# A minibinder interface on a Variovorax paradoxus LysR family regulator

Target sequence: MNGKGAGVGKQMIEFRHLRYFTAVAEELNFHRASERVYIDPTPLSRTVRDLEERLGVTLFVRNPVAWL

Starting binder sequence: QSRSEAARRLAEAFLEFVEQISPEEVDFARGVLKTLLSVAFGMPPEGIRRYERKLASMSDESKLEAFRQKARYLAENPKDGKTIKFVLN

The two are predicted to dock like this:
């Protein structure tokens, strides 16, 4: 349909994908991003991973130095 | 599949979004574009401030058209996509 990403199937990117992506990209921290967008960190993380799957790329990774 | 492809797909998704929204959503669209320019395309802060000053005097409808034009340009020029992999703490 018009305005619904017709012809892309499951590749459509939704409003919440952009909203949550923006928050995580600016905060670089799921908990702080979740506070900005008023959602728990678990569903925030799931929505961002769904975005990554639809794009076919990984956007966010943990800092390996911080783990050591 | 490359970092340039991710930046292109994000710009295309943003273009599709901006084509669907009304002028009341212009502030949200501006925030998404700022993030794309900064973190996906590597625009420095002074470039972002200059772009935002240019927008400040525009009507909401003019802002949306400017966002569509910028989104089209970004989708066609994904060469700075190496800033799209973000490291979380």
């Amino acid at each position: 349909m018009n305005g619904k990403g017709a012809g892309v199937g499951k590749q459509m990117i939704e409003f919440r994908h952009l909203r949550y992506f923006t928050a995580v990209a600016e905060e670089l921290n799921f908990h702080r991003a979740s506070e900005r967008v008023y959602i728990d960190p678990t569903p925030l993380s799931r929505t961002v991973r769904d975005l990554e799957e639809r794009l076919g790329v990984t956007l966010f990774v943990r800092n390996p130095v911080a783990w050591l | 599949q490359s970092r340039s492809e991710a930046a292109r797909r994000l710009a295309e998704a943003f273009l599709e979004f901006v084509e669907q929204i009304s002028p009341e959503e212009v502030d949200f669209a501006r925030g998404v574009l700022k993030t794309l320019l900064s973190v996906a395309f590597g625009m420095p802060p002074e470039g972002i401030r200059r772009y935002e000053r240019k927008l400040a005097s525009m009507s909401d409808e003019s802002k949306l058209e400017a966002f569509r034009q910028k989104a089209r340009y970004l989708a066609e020029n994904p060469k700075d996509g190496k800033t799209i992999k973000f490291v979380l703490n």

The target was a DNA-binding transcriptional regulator of the LysR family from Variovorax paradoxus, possibly just one domain of it. The site combined a largely hydrophobic helical surface (F15, L18, F21, T22, A25 and L55), loop residues such as I13, L28, V57 and L59, and a short strand from F60 to R62. Target R19 and E26 added charges.

The 89-residue binder laid helices 1 and 2 across this surface and paired its C-terminal strand with the target's strand. Every structure and effect described here was predicted, and none was measured. Each candidate was compared with the parent sequence, meaning the best design up to that point.

## The C-terminal loop and helix 2

I84F was predicted to be neutral. In the loop leading into the binder's strand, isoleucine had only grazed target L59, whereas phenylalanine rested against it. The fuller hydrophobic contact brought no clear advantage, and the parent sequence was retained.

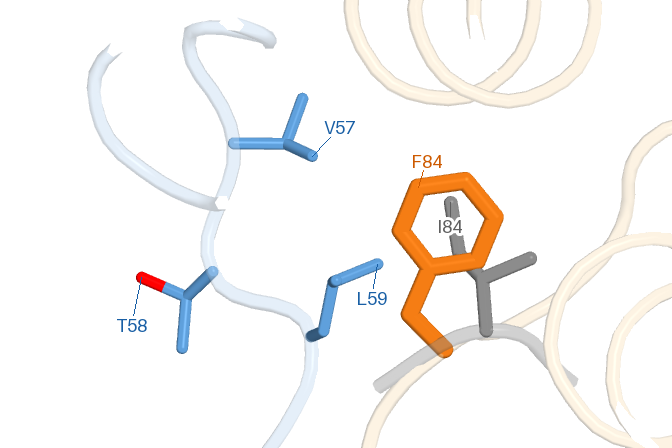
I84F beside target V57, T58 and L59, with the old side chain in gray, the new one in orange and target residues in blue. Dashes in these pictures mark polar contacts in a single prediction; only those that persist from model to model count as bonds in the text.

F28W and L36W, both in helix 2, were together expected to reduce affinity. Binder F28 had covered target F15, L18 and R19, but tryptophan kept only R19, and binder K85 lost target V61. Position 36 had no lasting target contact with either side chain. Reduced hydrophobic coverage was a plausible cause, though neither change was tried alone, and both were dropped.

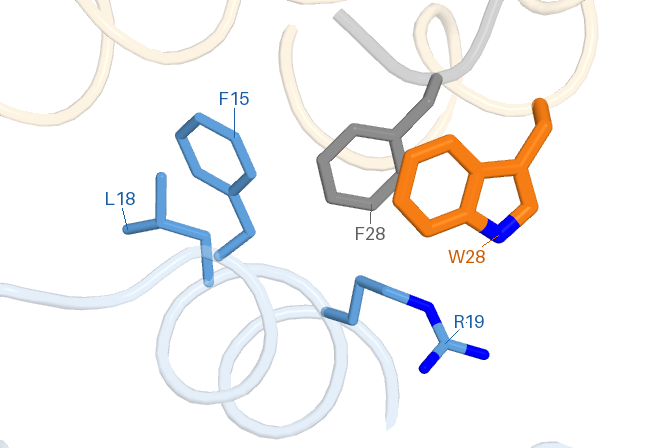
F28W with target F15, L18 and R19.

V39I was expected to leave affinity about the same and was not kept. The valine in helix 2 had brushed target F21 and A25. Isoleucine, larger by one carbon, settled against F21, while binder A13 gained contact with target L18. There appeared to be room for the extra bulk but little reward for it.

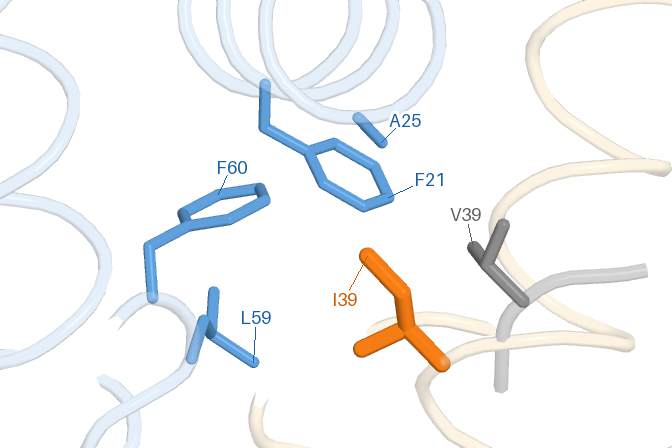
V39I among target F21, A25, L59 and F60.

## The two helices and the chain ends

E16Q, in helix 1, was computed to be neutral and was set aside. Glutamate had lightly touched target K4 and G5, and glutamine made similarly faint contact with target F15. The negative charge seemed to matter little at this peripheral position.

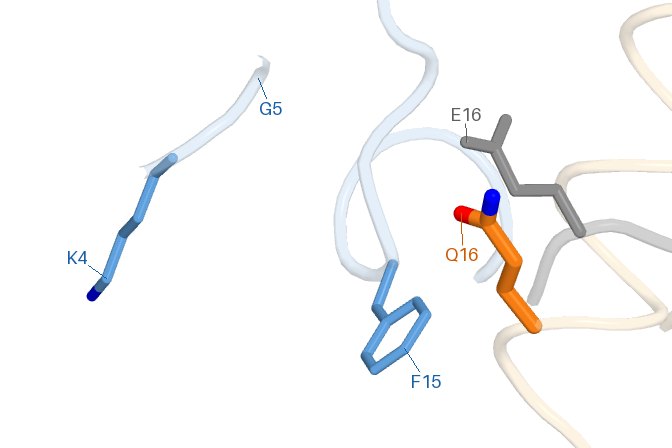
E16Q with target K4, G5 and F15.

L10F was predicted to be deleterious. Leucine in helix 1 had sat against target L55, but with phenylalanine the binder could not be placed reliably, so its new contacts were unknown. A rigid aromatic ring may have fitted this space less readily than an aliphatic chain. Leucine stayed.

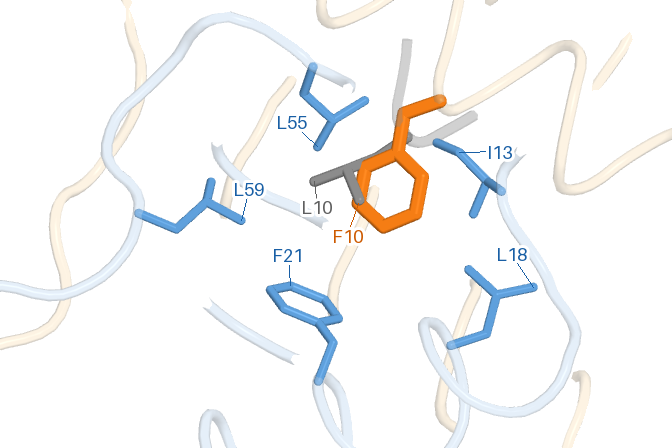
L10F with target I13, L18, F21, L55 and L59.

The candidate carrying F14T and G31D was expected neither to help nor to hurt, and it went no further. Position 14 in helix 1 skimmed target L18 before and after. In helix 2, glycine had scarcely met target T22 and E26, and aspartate put a negative charge near that of E26. Binder T35 lost its hydrogen bond to E26 and gained contact with target A25. Any repulsion was apparently small or offset.

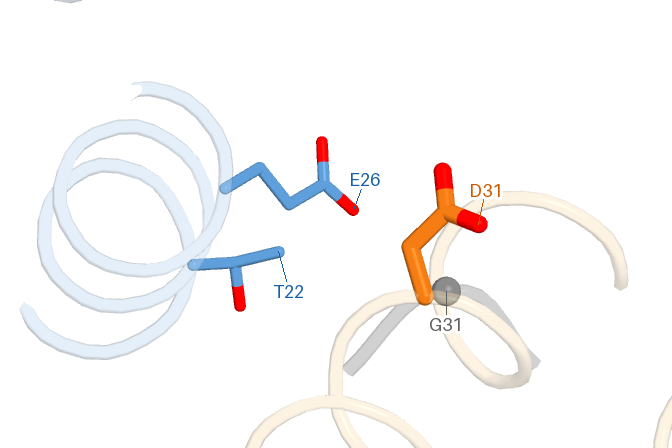
G31D next to target T22 and E26.

R3F with N89Q was predicted to be neutral, and neither was retained. Near the start of helix 1, phenylalanine lay against target V57, where arginine had held no stable contact. At the C terminus, glutamine preserved the hydrogen bond to target L28, which joined backbone atoms and so needed no particular side chain. Binder F86 meanwhile lost contact with target A25.

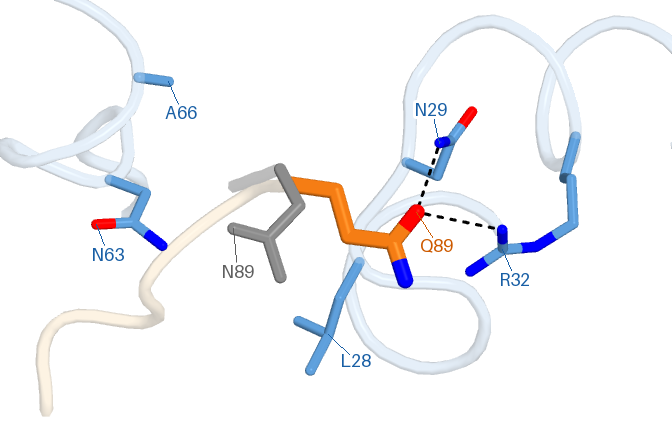
N89Q with target L28, N29, R32, N63 and A66.

A13R was expected to hurt binding and was discarded. The alanine methyl group on helix 1 had nestled against target I13, while the arginine candidate gave no dependable arrangement of the complex. A long, charged side chain was probably hard to accommodate where the helix ran close to a hydrophobic surface.

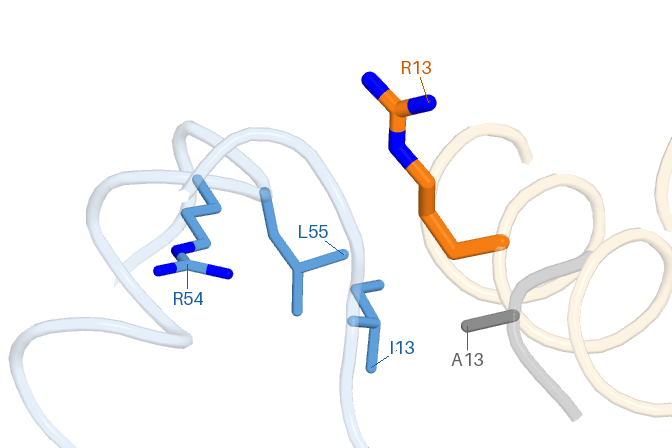
A13R with target I13, R54 and L55.

E16I and T35V together were computed to make little difference, leaving the parent sequence in place. Binder position 16 lost its faint contact with target K4 and G5. In helix 2, valine retained threonine's contacts with target F21 and T22 but, lacking a hydroxyl, leaned on target E26 without hydrogen bonding to it. This suggested that shape counted for more at position 35 than the hydrogen bond did.

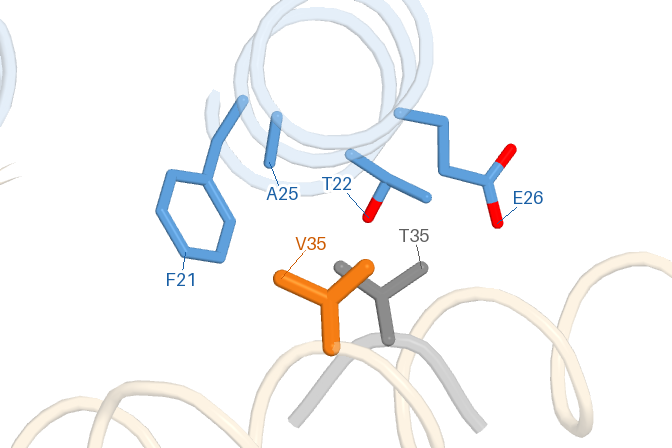
T35V facing target F21, T22, A25 and E26.

## The strand and helix 1

F86L was expected to enhance affinity greatly, and this candidate became the parent sequence. Phenylalanine in the binder's strand had contacted target F21, A25, L28 and F60. Leucine gave up F21 but held the others, along with the backbone hydrogen bonds to target L59 and V61.

Contacts shifted on the helices too. Binder V39 now met target F21, binder A6 reached target L55, and binder A13 reached target L18. In exchange, binder F17 left L18 and binder T35 lost its hydrogen bond to target E26. The smaller leucine may have let the helices seat better while still filling the hydrophobic space beside the strand.

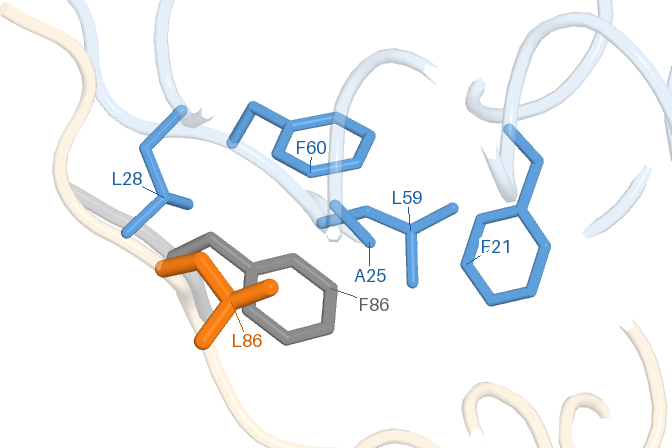
F86L among target F21, A25, L28, L59 and F60.

A13L, made on the new parent sequence, was predicted to be strongly deleterious and was rejected. Alanine had fitted against target I13 and L18, whereas leucine only grazed target L18 and L51. Binder A6 lost target L55, binder V39 lost target F21, and binder R9 lost a hydrogen bond to the backbone of target Q11. The return of the earlier binder F17 and T35 contacts did not compensate. As with arginine, extra bulk probably kept helix 1 from lying close.

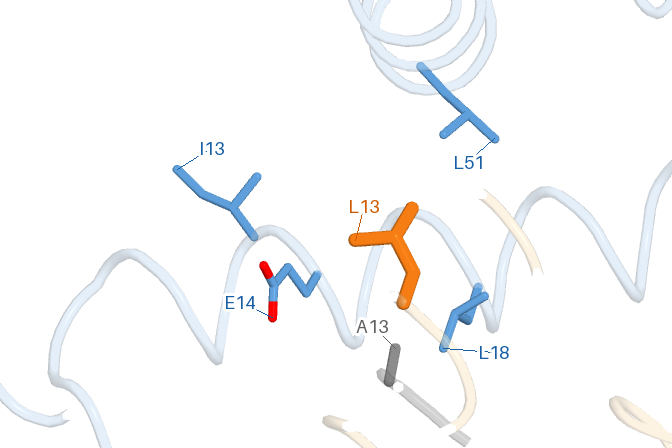
A13L with target I13, E14, L18 and L51.

F14W with E16K, both in helix 1, was computed to be unfavorable and was not adopted. Tryptophan touched target L18 as lightly as phenylalanine had, and lysine lost glutamate's marginal contacts with target M12 and F15. Binder F28 gained contact with target F15. These small differences did not explain the result.

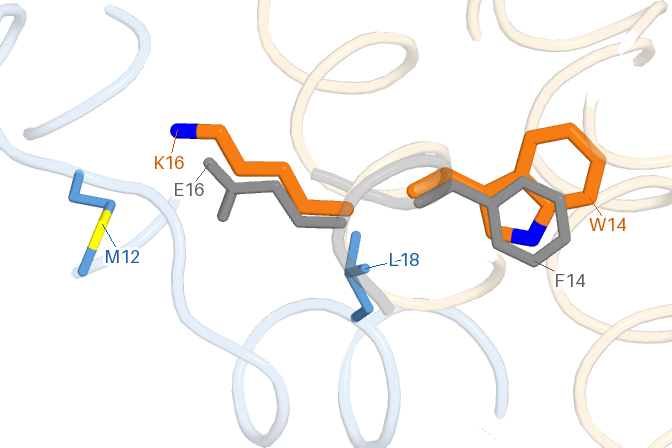
E16K and F14W with target M12 and L18.

A6G and F17Y were jointly expected to reduce affinity sharply, and both were dropped. Glycine lost most of alanine's contact with target L55 and V57, while tyrosine kept target F15 and added L18. Binder R9 traded its hydrogen bond to target Q11 for contact with target L55, binder A13 lost target L18, and binder F28 gained target F15. Glycine may have loosened helix 1, or the tyrosine hydroxyl may have suited its nonpolar surroundings poorly; the two effects could not be separated.

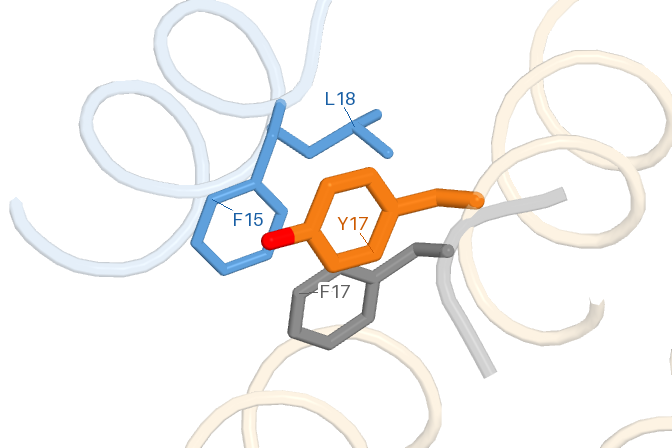
F17Y beside target F15 and L18.

L88F was expected to hurt binding, so leucine remained. From the binder's strand, it had contacted target L28, F30, F60, V61 and R62 and formed a backbone hydrogen bond with V61. Phenylalanine merely brushed target L28, N29, V61 and A66, and binder N89 lost its backbone bond to L28. The ring seemed too large or rigid for this pocket, disturbing side-chain fit and backbone pairing alike.

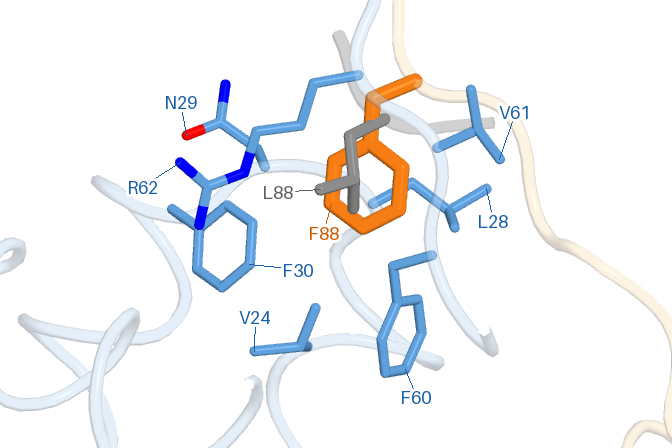
L88F with target V24, L28, N29, F30, F60, V61 and R62.

R9M was predicted to be neutral and was not carried forward. Arginine in helix 1 had donated hydrogen bonds to the backbone of target Q11 and R54. Methionine instead lay against target I13 and L55, so hydrophobic contact apparently made up for the polar bonds it could not form.

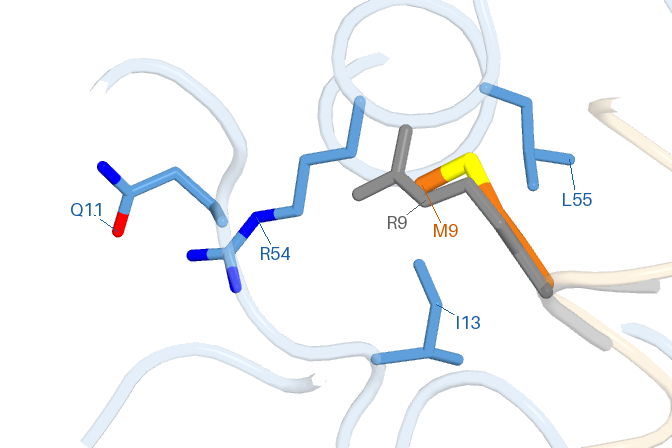
R9M with target Q11, I13, R54 and L55.

## The helical face and the loop before the strand

S2A with V32R was computed to be highly unfavorable and was discarded. Binder S2 had been at the fringe of target V57, and V32 in helix 2 had lightly touched target L18 and T22. The candidate had no trustworthy bound position from which to read new contacts. A large positive side chain facing target L18, near target R19, was a plausible problem, although S2A could not be excluded.

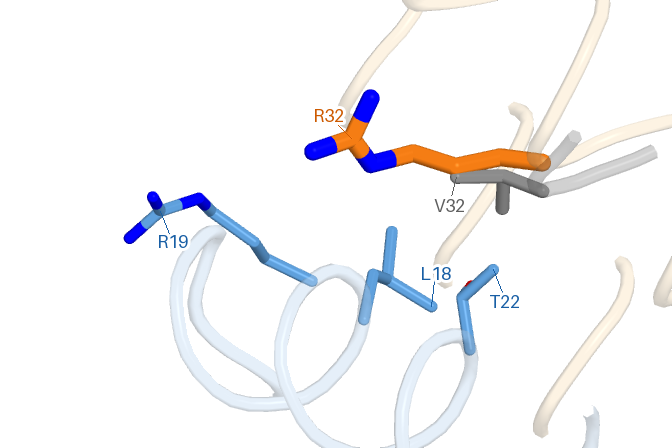
V32R with target L18, R19 and T22.

F17W with V32I was predicted to be beneficial, and both changes entered the parent sequence. Tryptophan in helix 1 maintained the contact with target F15. In helix 2, where valine had only skimmed target L18 and T22, isoleucine pressed against target F15 and T22. Binder F28 also gained F15, and binder R9 gained target I13. The larger hydrophobic side chains probably enclosed F15 more fully, but neither change could be credited alone.

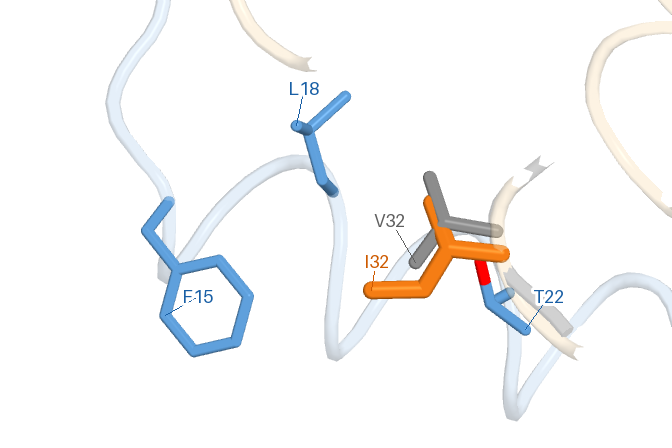
V32I with target F15, L18 and T22.

L10M and F28E together were expected to have little effect on affinity and were not kept. Methionine in helix 1 preserved leucine's contact with target L55 and extended to target L18 and F21. In helix 2, glutamate replaced phenylalanine's contacts with target F15 and R19 by a salt bridge to R19. Each change may have been harmless, or a gain from one may have balanced a loss from the other.

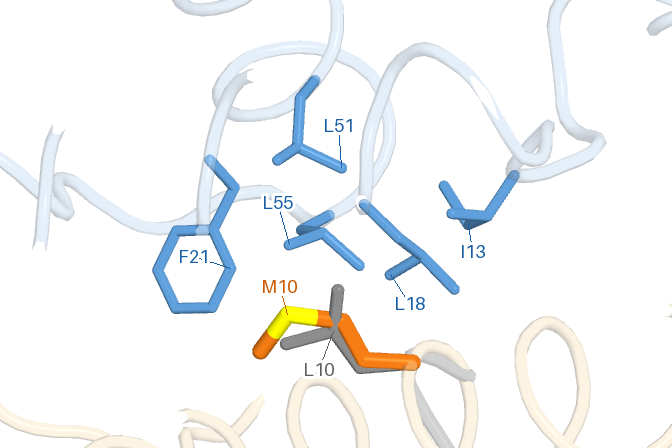
L10M among target I13, L18, F21, L51 and L55.

G81S was computed to be unfavorable, and glycine was retained. Neither residue at this binder loop position made persistent contact with the target, and the only gain was distant, between binder Q1 and target L55. The contacts offered no explanation, though the loop may have needed a backbone shape that glycine adopts more easily.

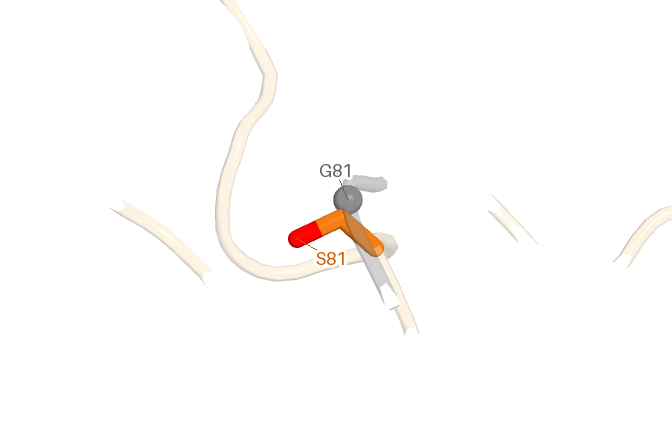
G81S, with no target residue near enough to be drawn.

## The interface as a whole

The best design carried F17W, V32I and F86L and was predicted to bind far better than the starting binder.

Final binder sequence: QSRSEAARRLAEAFLEWVEQISPEEVDFARGILKTLLSVAFGMPPEGIRRYERKLASMSDESKLEAFRQKARYLAENPKDGKTIKLVLN

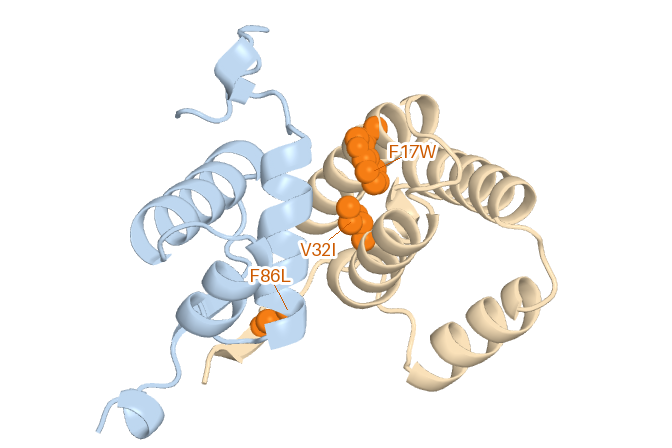
The final complex, with the target in pale blue, the binder in pale orange and the side chains changed by F17W, V32I and F86L as orange spheres.

The predictions favored a binder strand hydrogen bonded to the backbone of target L59, V61 and N63, with leucines at binder positions 86 and 88 against target L28 and F60. Phenylalanine fared worse at both. On helix 1, they favored a small alanine at 13, facing target I13 and L18, and a nonaromatic hydrophobic residue at 10, against target L55. Evidence from paired changes supported alanine at binder position 6, and tryptophan at 17 with isoleucine at 32, which joined binder F28 around target F15.

Binder positions 9, 35, 39, 84 and 89 accepted alternatives without a predicted gain, so an added contact did not by itself make a better design. The predictions argued against bulk at binder position 13, phenylalanine at 10 and serine in place of G81. With less certainty, because each came with another change, they also argued against glycine at 6, tryptophan at 28 and arginine at 32.